# A minibinder against a Bacteroidota nitroreductase

A phenylalanine on a helix of this Bacteroidota nitroreductase is the most distinctive residue of the site, offering an aromatic face beside a glycine-containing loop and several charged side chains. The binder is a 67-residue minibinder. All structures are computed, and every effect on binding is a judgement drawn from a predicted interface, not a measurement.

Target sequence: MNVREAIEKRWSPRAFSDEQVDRKIVKELFKLGGKAPSAFNEQPWTYLVGFKGDKSYDLIFESLGEFNQNWTKTAPVLMIGVVRKAFNKNSTPNAHDRHDLGQATAYMTLAALEHDIYLHQMGGFSADKARELFDIPEEFEAVTAIAMGYVGDKNQLPKDLAEQESPESPRKAIEEFVFEEKWNQAIK

Starting binder sequence: QSLDGYDFSKMEPEEVKRLLSEALQARDYESLDRFFVAEKNKAATKRAAEYYGLTPIQLIDQFLNPQ

Backbone model:
């Protein structure tokens, strides 16, 4: 699978198969995610990862909001993306911490498609609970929760979520978000 | 700051969205989660979603999950 094919194939499923994901594959995905660029090469990303059946999975699941617990419970892998808030070398605030985490997560997401593995990112979790459960130091902040696995049967979902389960999402034409010369002047 | 202190049952969709947006700006995902899962707020969620041309799940996703 080439990069274009991965980008076109990617979507955010809620129905995950309970088929386990090989730990070797998950480790490779993190290695590829870690190739992302970052301000001053700080690499401010950290991931907490849990495999279903392990304590860390249960702790991540406990930090999720109830809405997200209702569909993530079949996912074989859960993660929390965490950032270091300041540059490690000199403690200067890092204004690009979340930007850089997003790049690493995007690299991992695309790399996963080579294995038919999908990721779904969530805002709906308690960062405070994650900090308490994992003893996340004050220098770090939990930013996103992530479910990972193979696509499952949408009929395993609650009815209203199953009705929304679709690989297709509308995309803006490039003229709506790419400008030249002045704001709202679409790329020629 | 908590959404728990409001009665949404007869609130206009614009006001519902404003309060949810303020909670999101504060990154108060616990309050947002409680709002959306509470049975008493499902009618307000449905009305707001319909007013903005969304399904209820699409509205919830704007606050809890990127697509």

In the starting model, binder helices 2 and 4 both rest against target Phe67, while the binder's C-terminal tail lies by target Met122. Each candidate is made from, and compared with, the best design so far, called the parent. All edits are to the binder, and target residues are identified as such.

## The helices around target Phe67

Here Ile60→Leu and Asn65→Leu together lower predicted binding. In the parent, Ile60 of helix 4 packs on target Phe67, while Asn65 in the tail hydrogen-bonds to target Asn68 and touches Met122. Leucine moves the branch point of the first side chain and removes the polar amide of the second. Either change could matter, and the model cannot place this candidate reliably. The parent stays.

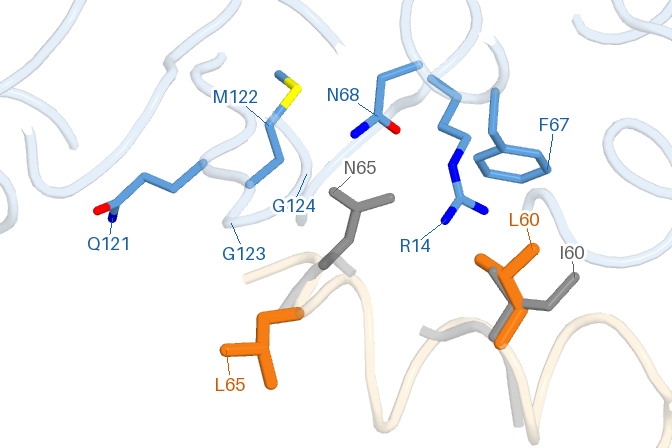
Ile60→Leu and Asn65→Leu near target Phe67, Asn68 and Met122, with old side chains in gray, new ones in orange and target residues in blue. Only one of the repeated predictions is pictured each time, with dashes for its possible hydrogen bonds; the text goes by what most predictions agree on, which may be fewer bonds.

The next candidate carries Tyr29→Glu, Ile57→Leu and Ile60→Leu; its predicted binding is greatly diminished. Tyr29 of helix 2 normally lies on target Gly123 and Gly124, where the absence of side chains lets a flat ring approach the backbone. Ile57 of helix 4 contacts target Phe67, Asp160, Leu161 and Gln164. Exchanging the ring for a carboxylate while reshaping both isoleucines plausibly spoils this packing, although no dependable complex emerges to show it. The edits are dropped.

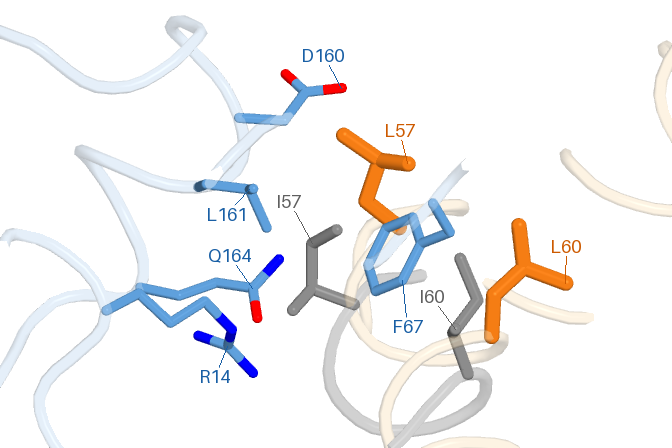
Ile57→Leu and Ile60→Leu beside target Phe67, Asp160, Leu161 and Gln164.

Introduced together, Arg27→Tyr and Val37→Leu are a large setback for predicted binding. Arg27, in the loop before helix 2, sits near the like charge of target Arg98, and Val37 of helix 2 packs on target Glu66 and Phe67. Removing a repulsion and enlarging a hydrophobic contact both look reasonable, yet the binder's position becomes uncertain. The contacts offer no explanation, and the parent is retained.

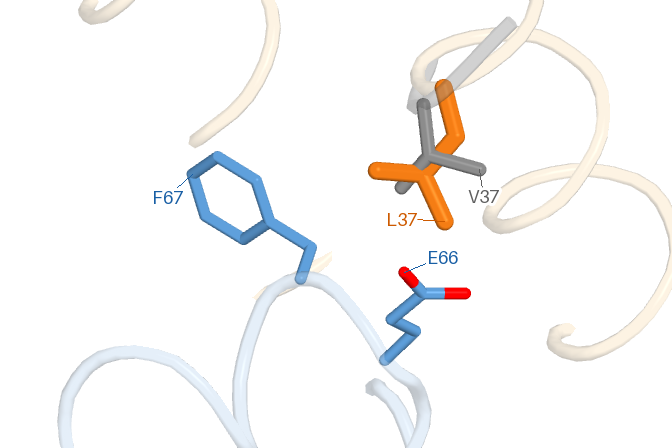
Val37→Leu next to target Glu66 and Phe67.

## Helix 4 and the tail

Here Arg27→Glu, Leu64→Arg and Pro66→Ile sharply lower predicted binding. In the parent, Leu64 at the end of helix 4 packs on target Phe67 and Gly124, and its backbone hydrogen-bonds to that of target Gly123 and Gly124. Pro66 of the tail rests on target Met122. Glutamate could in principle attract target Arg98, but arginine at position 64 brings a long, charged chain to a nonpolar contact. That is a plausible cause, unconfirmed because no reliable arrangement is found. None of the edits is kept.

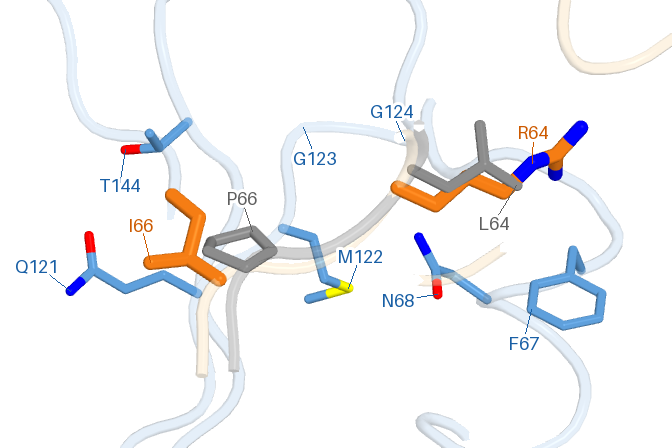
Leu64→Arg and Pro66→Ile near target Phe67, Met122, Gly123 and Gly124.

With Thr45→Val, Ile57→Val and Pro66→Leu, predicted binding is enhanced. Position 45, in helix 3, has no persistent contact with the target before or after. The shorter Val57 gives up target Phe67 but still packs on Asp160, Leu161 and Gln164.

Leu66 moves from target Met122 to Gln121, packing on that strand residue and forming a backbone-to-backbone hydrogen bond with it. Unlike proline, leucine has a backbone NH to donate, which may help the tail settle along the strand. Nearby, binder Gln67 gains packing on target Ser12 and His120, and the backbone of binder Leu64 bonds to target Asn68. The credit cannot be divided among the edits, and all three pass into the new parent.

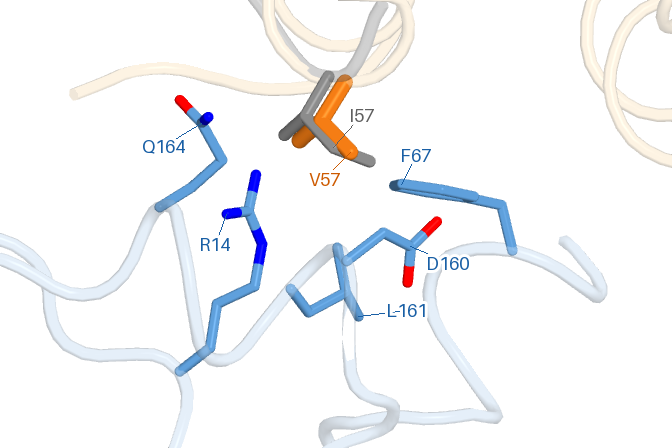
Ile57→Val among target Phe67, Asp160, Leu161 and Gln164.

Introduced into this parent, Arg27→Ser, Leu64→Gln and Asn65→His are expected to weaken binding severely. Serine removes the charge near target Arg98, glutamine puts a polar amide where Leu64 meets target Phe67, and histidine replaces the side chain that bonds to target Asn68. The model settles on no clear complex. A need for nonpolar packing at position 64 would fit, but the edits are not separated, and all are discarded.

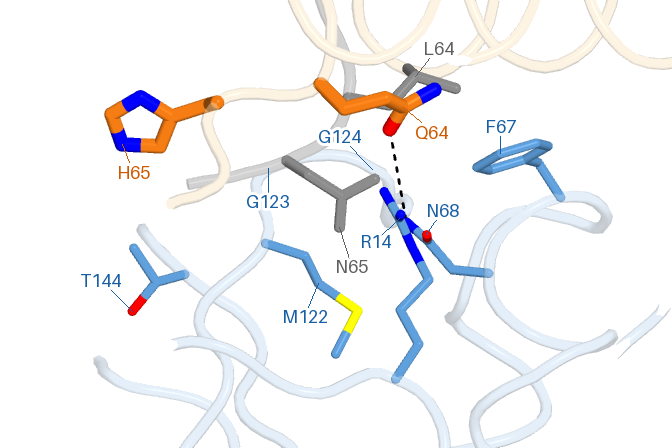
Leu64→Gln and Asn65→His near target Phe67, Asn68 and Gly124.

## Polar contacts of helix 2 and the tail

Here Arg27→Lys and Asp33→Lys greatly reduce predicted binding. The first edit conserves the positive charge near target Arg98, whereas the second reverses a charge in helix 2. Asp33 packs on target Gly65 and Glu66 and hydrogen-bonds to the backbone of target Glu66 and Phe67. A short carboxylate is well suited to accepting bonds from backbone NH groups, which lysine cannot do. This is the likelier explanation, though the candidate has no trustworthy placement. The parent is unchanged.

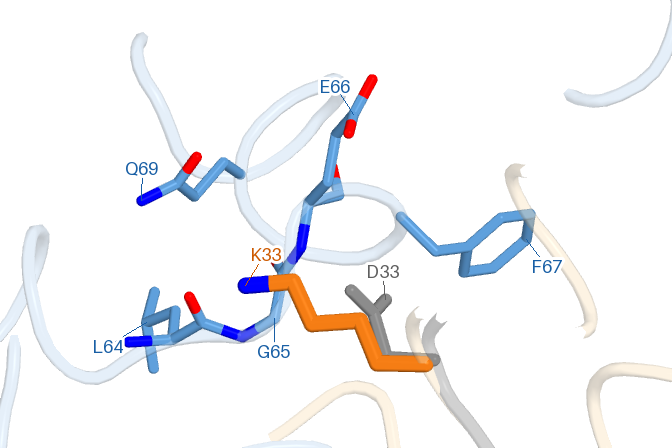
Asp33→Lys beside target Gly65, Glu66 and Phe67, with the candidate superimposed on the parent's pose.

The combination of Ala26→Arg, Glu30→Asp and Asn65→Asp leaves predicted binding essentially preserved. Position 26, in helix 1, makes no lasting target contact with either side chain. In helix 2, Asp30 retains the hydrogen bond and packing that Glu30 has with target Ser126, and remains close to the like charge of target Asp128.

Asp65 trades the bond to target Asn68 for a salt bridge with target Arg14, and it also bonds to and packs on target His120. Binder Leu66 picks up target Thr144. However, binder Gln67 loses its packing on target Ser12 and His120, and binder Leu64 its bond to target Asn68. Gains and losses appear to cancel, and the edits are not carried forward.

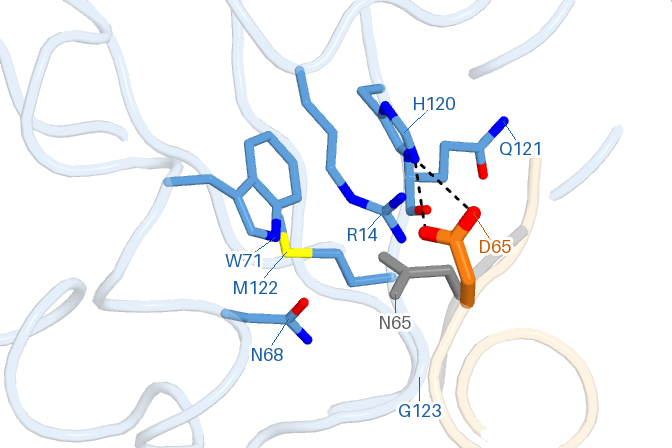
Asn65→Asp among target Arg14, Asn68 and His120.

Introduced as a pair, Glu30→Arg and Asp33→Arg are a major setback for computed binding, and the binder can no longer be positioned with confidence. Arginine at position 30 might be expected to attract target Asp128, but the edits remove the carboxylates that bond to target Ser126 and to the backbone of target Glu66 and Phe67. As with lysine, the result suggests that position 33 needs an acceptor, even beside an acidic target residue. The parent stands.

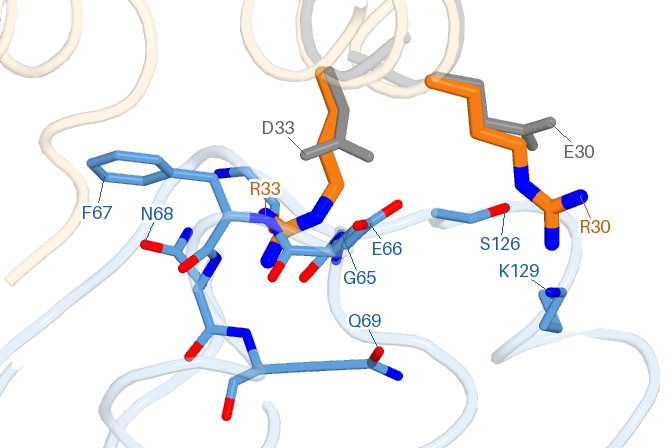
Glu30→Arg and Asp33→Arg near target Glu66, Phe67 and Ser126, with the candidate overlaid on the parent's pose.

## The face of helix 4

Here Lys17→Tyr and Ile60→Ala raise predicted binding. Position 17, in helix 1, has no regular contact with the target as either residue. Ala60 still packs on target Phe67 with only a methyl group, and binder Thr55, in the loop before helix 4, gains packing on target Gln164. Alanine favors helices and may let this one sit more comfortably against the ring, although an indirect effect of Tyr17 cannot be excluded. This candidate becomes the parent.

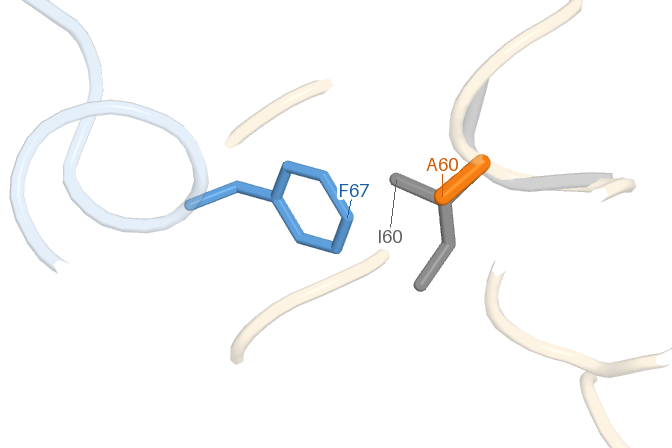
Ile60→Ala against target Phe67.

A candidate bearing Ala60→Ile and Leu64→His has strongly diminished predicted binding. The restored isoleucine packs on target Phe67. His64 also touches that ring and keeps the backbone bonds to target Gly123 and Gly124, but it no longer packs on Gly124. Binder Thr55 loses target Gln164, which binder Gln58 now packs against, and binder Gln67 loses its packing on target Ser12 and His120. Binder Asp33 also comes near the like charge of target Glu66. Extra bulk and a polar ring may together shift the binder, and neither edit is kept.

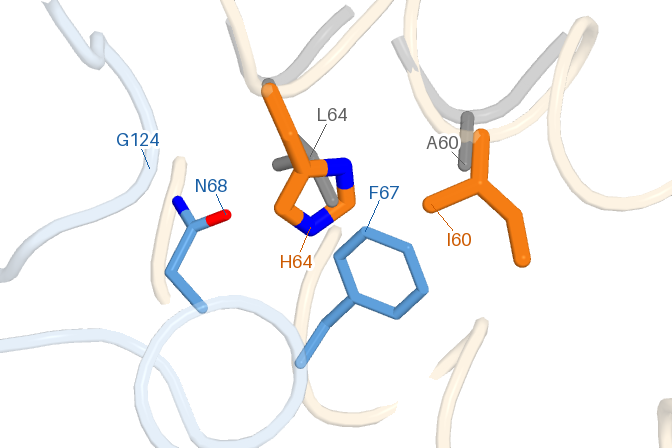
Ala60→Ile and Leu64→His beside target Phe67 and Gly124.

Introduced into the same parent, Glu30→Asp and Leu64→Phe are a large setback for modelled binding. Asp30 again keeps the contacts with target Ser126. Phe64 retains leucine's contacts and adds a backbone bond to target Asn68, while binder Asn65 gains a bond to target His120. Packing is lost elsewhere, however: binder Val37 leaves target Phe67, binder Thr55 leaves target Gln164, and binder Gln67 no longer rests on target His120. Because Asp30 appeared in a neutral candidate, the larger ring is the likelier cause, suggesting that shape matters at position 64 as well as hydrophobicity. The parent is retained.

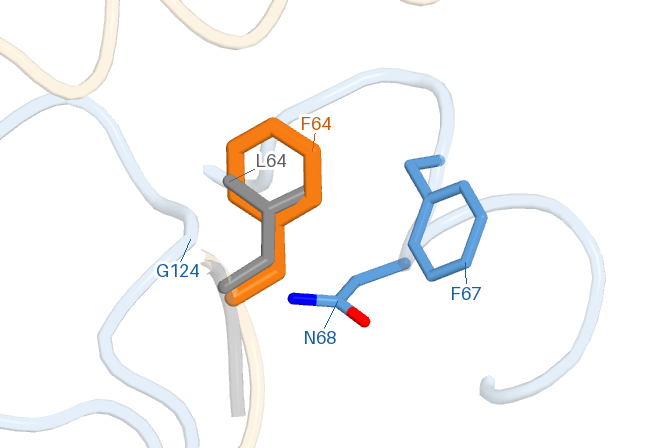
Leu64→Phe near target Phe67, Asn68 and Gly124.

## The tail and surrounding contacts

Here Tyr29→His, Asn65→Ser and Gln67→His lower predicted binding steeply. Histidine offers target Gly123 and Gly124 a smaller, more polar ring than tyrosine, and serine may be too short to reach target Asn68. The parent's terminal Gln67 packs on target Ser12 and His120, with backbone hydrogen bonds involving target Arg10 and Arg171. With all of these positions altered and no credible complex to inspect, the loss cannot be assigned. The edits are dropped.

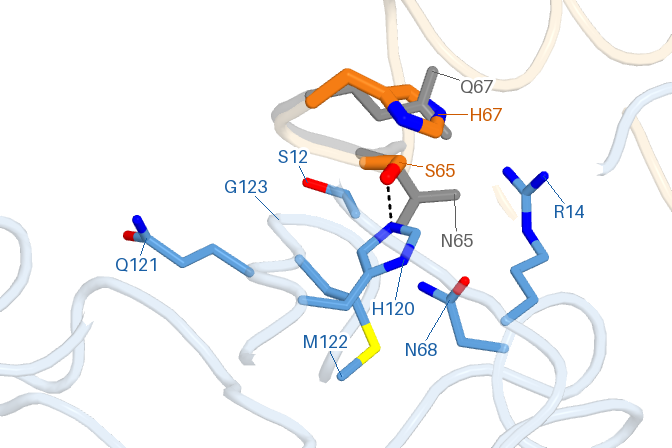
Asn65→Ser and Gln67→His near target Ser12, Asn68 and His120.

With Arg27→Glu, Val57→Tyr and Leu66→Ser, predicted binding is greatly diminished. Glu27 only grazes target Arg98, so the charge reversal yields no salt bridge. Tyr57 hydrogen-bonds to target Arg14 and packs on target Arg14, Phe67 and Leu161, but leaves Asp160 and Gln164. Ser66 keeps the contacts with target Gln121 and adds a backbone bond to target His120, and binder Asn65 touches target Met122. Meanwhile, binder Thr55 and Gln67 lose their packing. Tyrosine may be too large for the place valine occupies, though it is not tested alone. The parent stays.

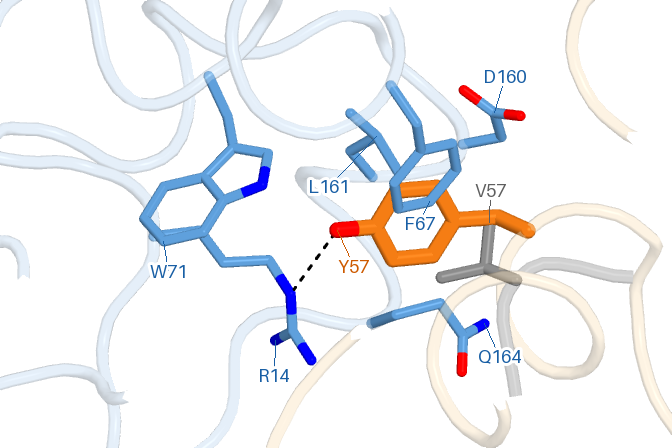
Val57→Tyr among target Arg14, Phe67, Asp160, Leu161 and Gln164.

Introduced together, Arg27→Asp, Val37→Leu and Leu66→Tyr are a setback for predicted binding. Asp27 finds no stable partner on the target, and Leu37 packs on target Glu66 and Phe67 as valine does. Tyr66 keeps the contacts with target Gln121, extends onto target Met122 and Thr144, and adds backbone bonds with target Ser12 and His120. Binder Glu30 also moves away from target Asp128. These changes look favorable, but binder Gln67 again loses its packing on target Ser12 and His120, perhaps displaced by its larger neighbor. The contacts explain the result only in part, and the edits are not adopted.

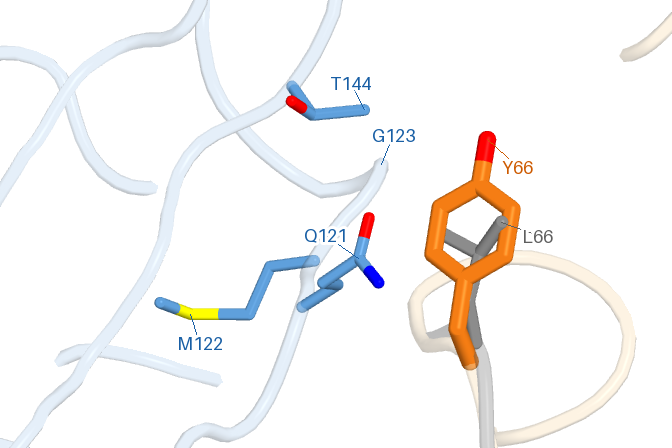
Leu66→Tyr beside target Gln121, Met122 and Thr144.

## The resulting design

The best design overall carries Lys17→Tyr, Thr45→Val, Ile57→Val, Ile60→Ala and Pro66→Leu. Its interface is modelled with confidence, and its predicted binding is far better than that of the starting binder.

Final binder sequence: QSLDGYDFSKMEPEEVYRLLSEALQARDYESLDRFFVAEKNKAAVKRAAEYYGLTPVQLADQFLNLQ

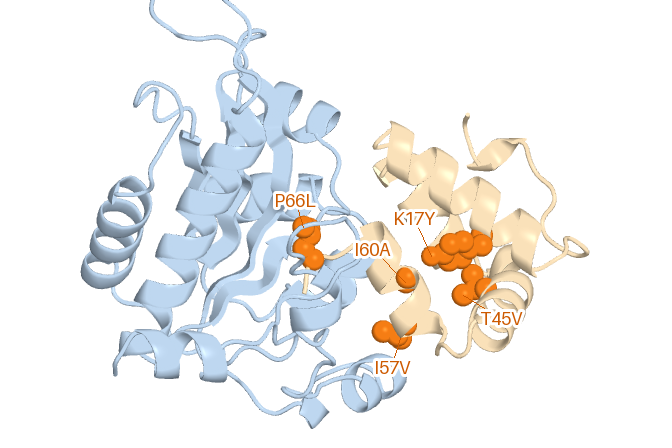
The whole final complex, with the target in pale blue, the binder in pale orange and side chains that differ from the start as orange spheres.

## What the target wants

The predictions favor compact nonpolar side chains around target Phe67: valine at binder position 37, alanine at 60 and leucine at 64, with valine at 57 against target Asp160, Leu161 and Gln164. Candidates with charged, polar or aromatic replacements for Leu64, or with tyrosine at 57, all fare much worse. Since edits always come in groups, these preferences are inferences.

On helix 2, the favored designs keep Tyr29 over target Gly123 and Gly124, an acidic residue at 30 for target Ser126, and Asp33 for the backbone of target Glu66 and Phe67. Positive charge at 33 is best avoided. Binder Asp61, on helix 4, supplies a salt bridge to target Arg14. No candidate that replaces Arg27 improves, despite its proximity to target Arg98.

In the tail, the predictions favor a small polar residue at 65, either asparagine or aspartate, followed by Leu66 paired with the backbone of target Gln121 and by Gln67 resting on target Ser12 and His120. Added contacts at one position do not improve predicted binding in the candidates where this terminal packing is lost.